# Nanobody changes at a helix and loop surface of HigA

A loop tryptophan, lying near a phenylalanine and a helical valine, marked the site studied on killer suppression protein HigA from Burkholderiales. Several acidic residues bordered this hydrophobic patch. All structures and binding effects here were computed, and only experiments could confirm them.

Target sequence: MGLEVAFRSKELRSTCESPAKAKRELGEGAAAALRRYLADLEAAETVAELVEMGLDFENCGSKVGLIRFGLSEGRHLYCEVNHQHVPMSGEAVDWSKVSRLKVIHIGGDL

Starting nanobody: EVQLVESGGGLVQPGGSLTLSCAASGFTVSSSNMAWYRQAPGKKRELVAAILGDGFTVYMDSVKGRFTISRDNAKNSVYLQMNSLRAEDTAVYYCARRRGYDGREASWGQGTLVTVSS

This is the structural model for those sequences.
Amino acid sequence: MGLEVAFRSKELRSTCESPAKAKRELGEGAAAALRRYLADLEAAETVAELVEMGLDFENCGSKVGLIRFGLSEGRHLYCEVNHQHVPMSGEAVDWSKVSRLKVIHIGGDL
Amino acid sequence: EVQLVESGGGLVQPGGSLTLSCAASGFTVSSSNMAWYRQAPGKKRELVAAILGDGFTVYMDSVKGRFTISRDNAKNSVYLQMNSLRAEDTAVYYCARRRGYDGREASWGQGTLVTVSS
Repeated sequence: MGLEVAFRSKELRSTCESPAKAKRELGEGAAAALRRYLADLEAAETVAELVEMGLDFENCGSKVGLIRFGLSEGRHLYCEVNHQHVPMSGEAVDWSKVSRLKVIHIGGDL
Repeated sequence: EVQLVESGGGLVQPGGSLTLSCAASGFTVSSSNMAWYRQAPGKKRELVAAILGDGFTVYMDSVKGRFTISRDNAKNSVYLQMNSLRAEDTAVYYCARRRGYDGREASWGQGTLVTVSS
């Protein structure tokens, strides 16, 4: 099965679900990276499993549970934890309990 | 310039303990995703443990409960405490900074040899 991935907007969903649209909007390299991330999100059951699989992401300090995945220089796939309450282990997000993400932005820095 | 220098490897008996150290320069450990990998002779390099920028830790199953990854932000260093060592833990251990959001640009140290033998 996999992580549940929601989208802030129909536009974001369309970009993620249409390889042709992703290629037009992001270019070949970033679109290929996006496809790889989405496939990995579908394969993992939790965000902690992504780390175990070797994927890397960055915590964005502006909001707890906001992370980003690099697509190309200066462009990222931004996701936030999509649980009613962000699971915590001490001061860190407990990524072993995160099974739901929401795509909120694709592009340059927020 | 990013540099990672591992130390603390050596010969140890089964059941023994060893602490590996990784001194980092050119970047800040406390905001980076850091990991220890190992490579035994004839095998592929494998992830042993990781510590994310936010402090979350991940371990491979065979080392859970025996190994602990940690960091010291003041010394800009990462550690791997290895307890209850077994012969199968014999490997070259590498400290790595995971870089590039898809993992393409990881930085590696030169490695430190751990031999677990009677």

Numbering ran sequentially along each chain, without an antibody scheme. Initially, the binder's CDR2 covered target V51, F57 and W95, its CDR1 met D56, and its CDR3 reached G54, R36 and Y37. Each candidate was compared with its parent, the best design so far.

## F56Y

With F56Y in CDR2, the candidate was predicted to bind far worse. The parent's phenylalanine rested against target A48, D94, W95 and S96, whereas the variant could not be placed reliably. The added hydroxyl may have been costly to bury there.

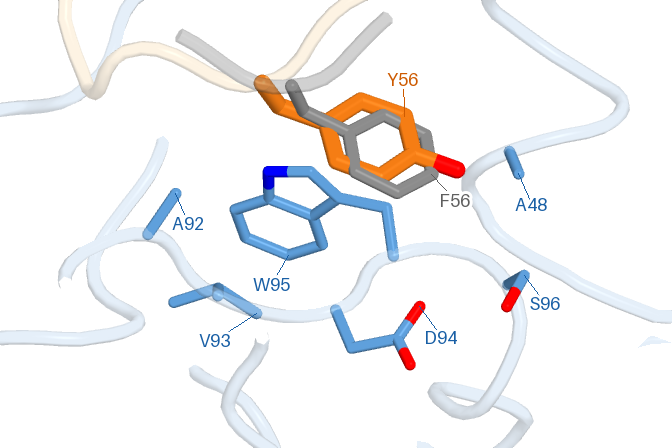
Binder change F56Y, with the old side chain gray, the new one orange, and target residues including A48, D94 and W95 blue. Here and below, any dashes link polar atoms that lie close in one sampled model; a bond that most other predictions lack is treated as absent in the text.

## D54N

Computed binding went down sharply with D54N in CDR2. The aspartate had hydrogen-bonded to target W95 and touched N59 and A92. Asparagine kept the size and removed the charge, but no dependable complex emerged to explain the loss.

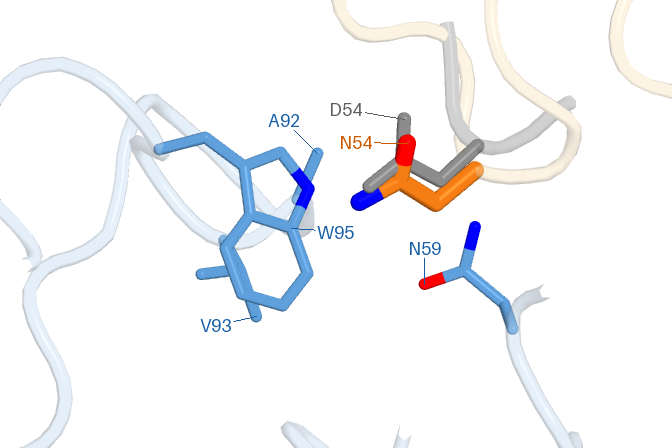
D54N beside target N59, A92 and W95.

## G100Y and Y101F

The CDR3 pair G100Y and Y101F gave much lower predicted affinity. Binder G100 had only grazed target D56, and Y101 had grazed Y37 and G70. The new binding mode was uncertain. Replacing glycine could have restricted the loop's shape, though the two effects were not separated.

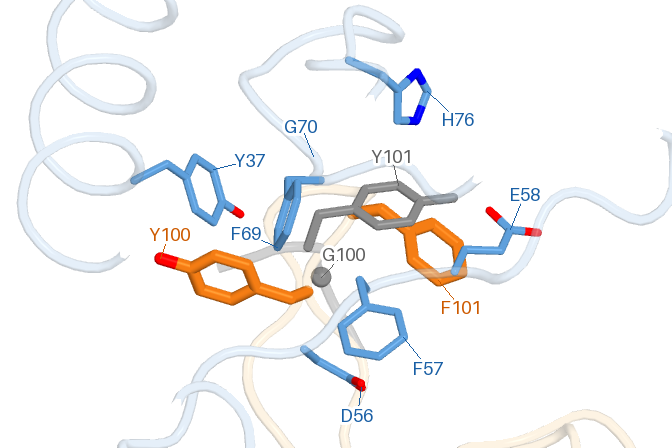
G100Y and Y101F near target Y37, D56 and G70.

## F56Q

The CDR2 change F56Q was expected to make a far weaker binder. The ring that had lain against target A48 and W95 was gone, and the candidate's placement was unreliable. Together with the tyrosine result, this suggested a preference for a nonpolar side chain.

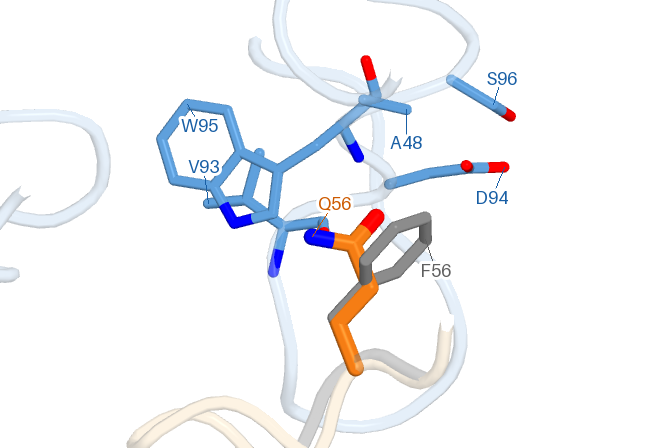
F56Q laid onto the parent's pose, with target A48, D94, W95 and S96.

## Y101R

Y101R in CDR3 was inferior by the score. The tyrosine had made only glancing contact with target Y37 and G70, and the arginine variant had no trustworthy pose, so the contacts left the decline unexplained.

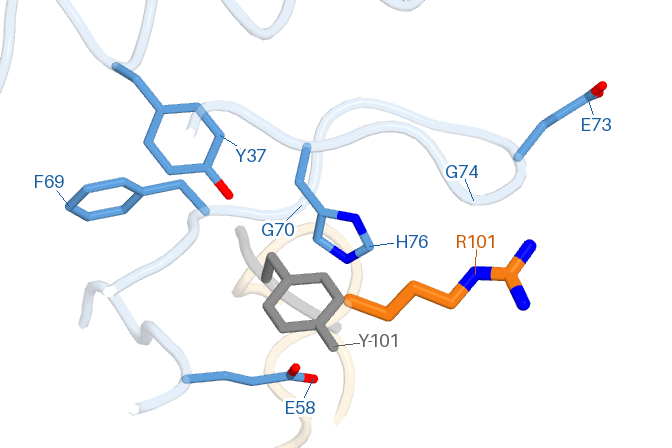
Y101R with target Y37, F69 and G70.

## L52P

Predicted affinity was far lower after L52P in CDR2. Leucine had sat against target V51 and F57, and no clear arrangement was found with proline. Its short ring probably reached less of that patch and may also have distorted the backbone.

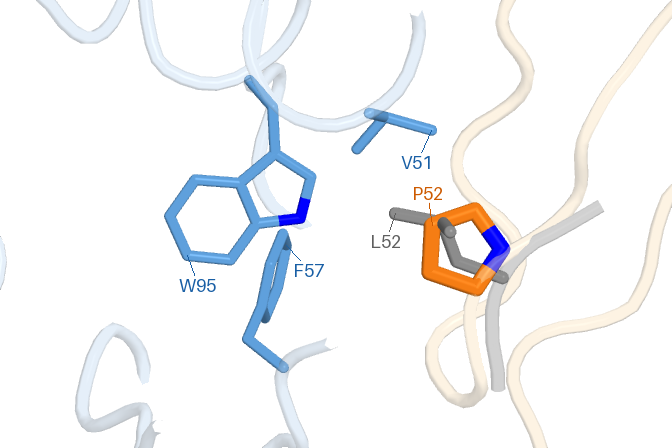
L52P facing target V51, F57 and W95.

## A50I and D54Y

Combining A50I and D54Y in CDR2 sent computed binding steeply down. Binder A50 had skimmed target V51, while D54 had hydrogen-bonded to W95. Crowding by either larger residue was possible, but the uncertain structure could not assign the blame.

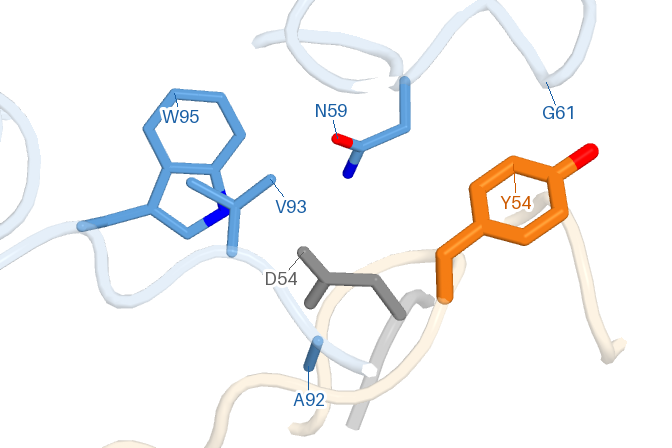
D54Y among target N59, A92 and W95.

## R99Y and E105S

The candidate carrying R99Y and E105S in CDR3 was predicted to bind much worse. Binder R99 had scarcely reached target D56, and binder E105 had no consistent partner. Neither these sparse contacts nor the poorly defined new complex accounted for the drop.

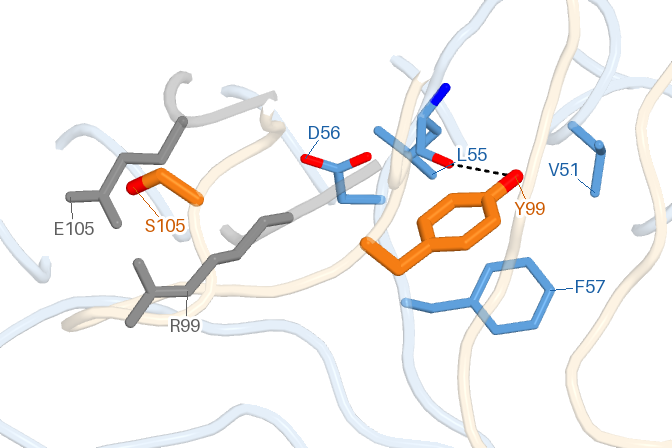
R99Y and E105S with target V51, L55, D56 and F57.

## D102Y

D102Y in CDR3 left predicted affinity about the same, and the parent was retained. The aspartate had formed a salt bridge with target R36 and, through its backbone, a hydrogen bond to Y37. Tyrosine found no lasting partner, and binder N33 also lost its hydrogen bond to target D56. These polar links apparently added little net benefit, as can happen when water competes for them.

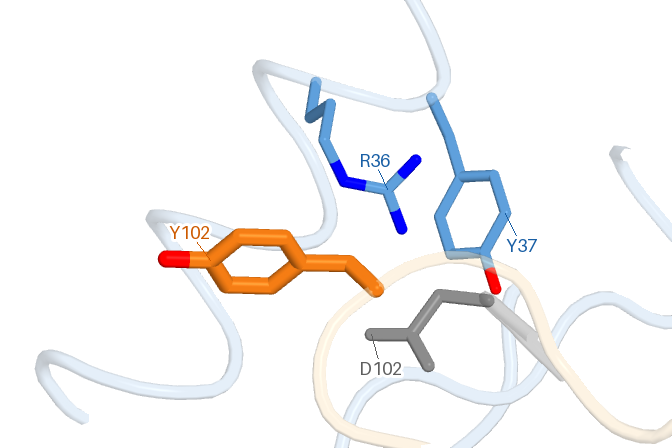
D102Y next to target R36 and Y37.

## A50L

A50L in CDR2 was far inferior by the score. Alanine had lightly brushed target V51, and the leucine variant could not be positioned with confidence. Along with the earlier candidate containing isoleucine, this hinted at little spare room around binder position 50.

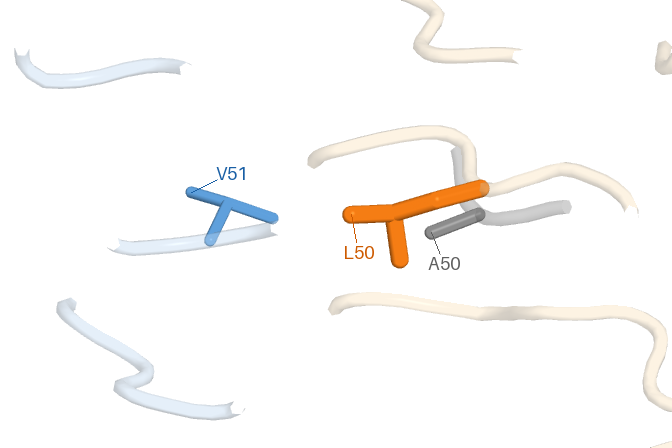
A50L opposite target V51.

## R98K and Y101H

Together, R98K and Y101H in CDR3 were expected to yield a weaker binder. R98 had leaned on target G54 and hydrogen-bonded to its backbone, while Y101 lay at the fringe of target Y37 and G70. The new contacts were unresolved. Lysine may have lacked arginine's reach, but the histidine could equally have been responsible.

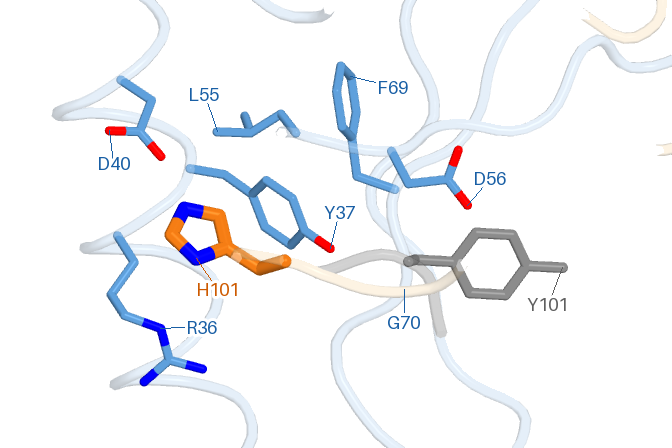
Y101H laid onto the parent's pose, near target R36, Y37, D40 and G70.

## V58W

Computed binding went up with V58W in CDR2, and this candidate became the parent. Like valine, tryptophan lay against V51 and E52 on the target helix, so the broad indole ring plausibly covered the same surface more fully. The gain came even though binder N33 stopped packing against target D56.

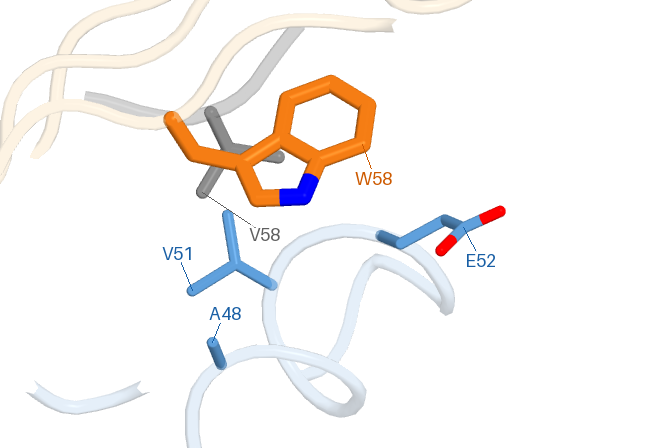
V58W alongside target A48, V51 and E52.

## W58V and R99D

Pairing the CDR2 reversal W58V with R99D in CDR3 made predicted affinity much lower, so W58 stayed. The candidate, whose placement was doubtful, gave up the indole on target V51 and E52 and put an acid where arginine had grazed target D56. Both lost packing and charge repulsion could have contributed.

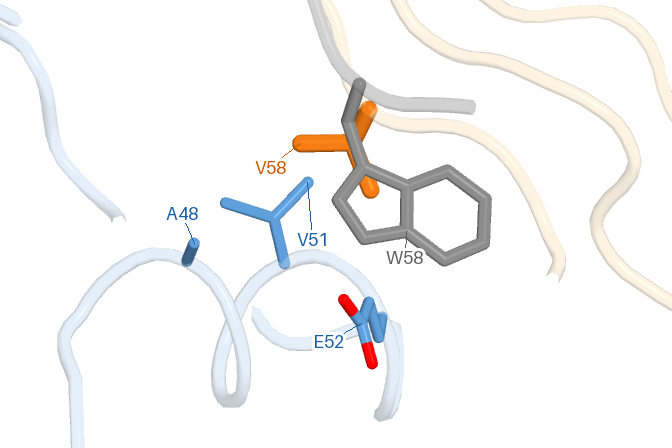
W58V beside target A48, V51 and E52.

## L52M

With L52M in CDR2, the nanobody was predicted to bind far worse. Leucine had contacted target V51 and F57, while methionine produced no convincing complex. Hydrophobicity alone seemed insufficient here, and a flexible, unbranched chain may have fitted the patch poorly.

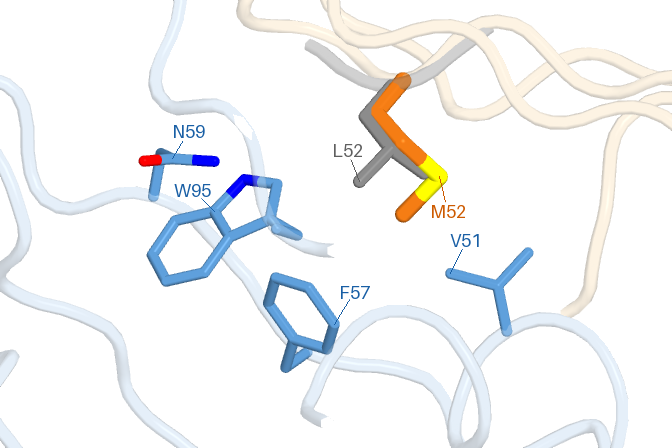
L52M near target V51, F57 and W95.

## Y101L

Y101L in CDR3 lowered computed binding. In the current parent, the tyrosine was modelled more snugly than at the start, nestling against target R36, Y37, D40 and L55 and hydrogen-bonding to D40. Leucine only skirted target Y37, G70, L71 and S72. Losing the ring and its hydroxyl was a likely cause.

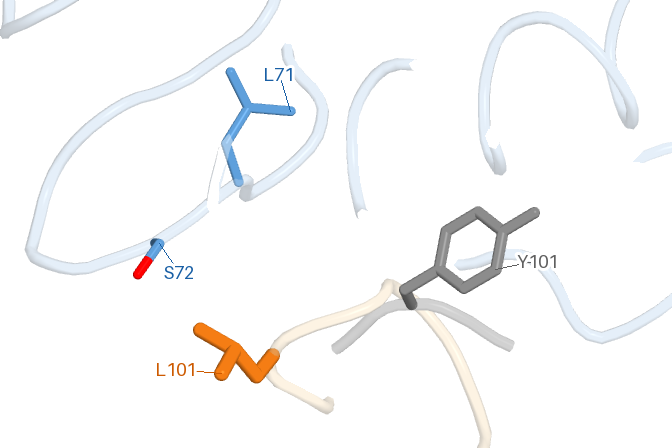
Y101L with target L71 and S72, the old binder laid onto the new pose.

## L52F and D54W

Predicted affinity was higher with L52F and D54W in CDR2, and both were kept. Binder F52 preserved leucine's contacts with target V51 and F57 and added D56. Binder W54 gave up the hydrogen bond to target W95, formed one to the F57 backbone, and lay along F57, E58 and N59.

Nearby, binder F56 shifted from target A48 and D94 toward V51 and F57. Binder N33 regained packing against target D56 but lost its bond to the F57 backbone. The aromatic rings seemed to gather around target F57, although neither change could be credited alone.

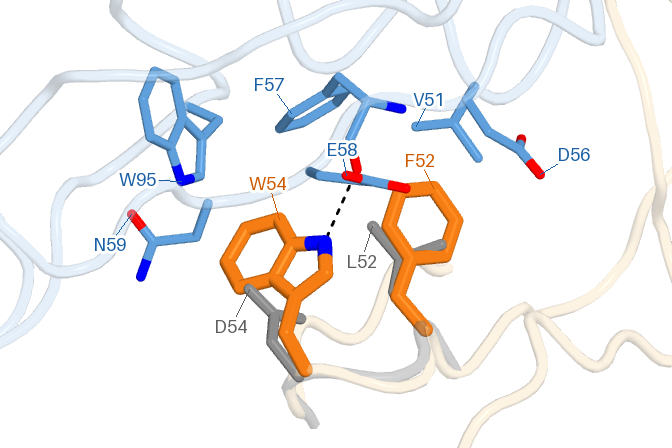
L52F and D54W with target V51, F57, E58 and N59, the old binder laid onto the new pose.

## L52F, D54W and V58W together

The best design carried L52F, D54W and V58W. It was expected to be a far stronger binder than the starting nanobody, with moderate confidence in the modelled interface.

Final nanobody: EVQLVESGGGLVQPGGSLTLSCAASGFTVSSSNMAWYRQAPGKKRELVAAIFGWGFTWYMDSVKGRFTISRDNAKNSVYLQMNSLRAEDTAVYYCARRRGYDGREASWGQGTLVTVSS

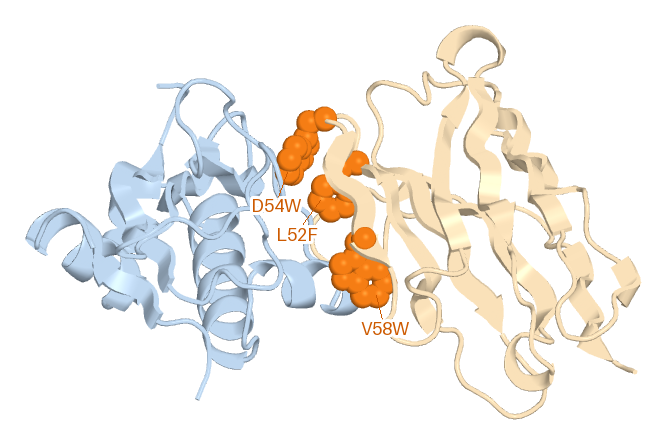
The whole final complex, with the target pale blue, the binder pale orange and the side chains changed by L52F, D54W and V58W as orange spheres.

## What the predictions favored

The predictions favored an aromatic CDR2 face over target V51, F57 and W95. A tryptophan at binder position 58 was the only change to help in isolation, and it finally covered target A48, V51 and E52 with a hydrogen bond to the A48 backbone. Binder F52 and W54 were favored as a pair around target F57, with binder F56 reaching W95 and framework L47 resting on V51.

Polar residues completed the interface: binder N33 hydrogen-bonded to target D56, and binder R98 formed a salt bridge with that acid and a hydrogen bond to the V51 backbone. The salt bridge from binder D102 appeared dispensable.

On the binder, the predictions argued against bulk at position 50, proline or methionine at 52, asparagine at 54, and polar groups at 56. They also favored leaving R98 through Y101 intact, since every candidate altered there fared worse, though most of those carried two changes.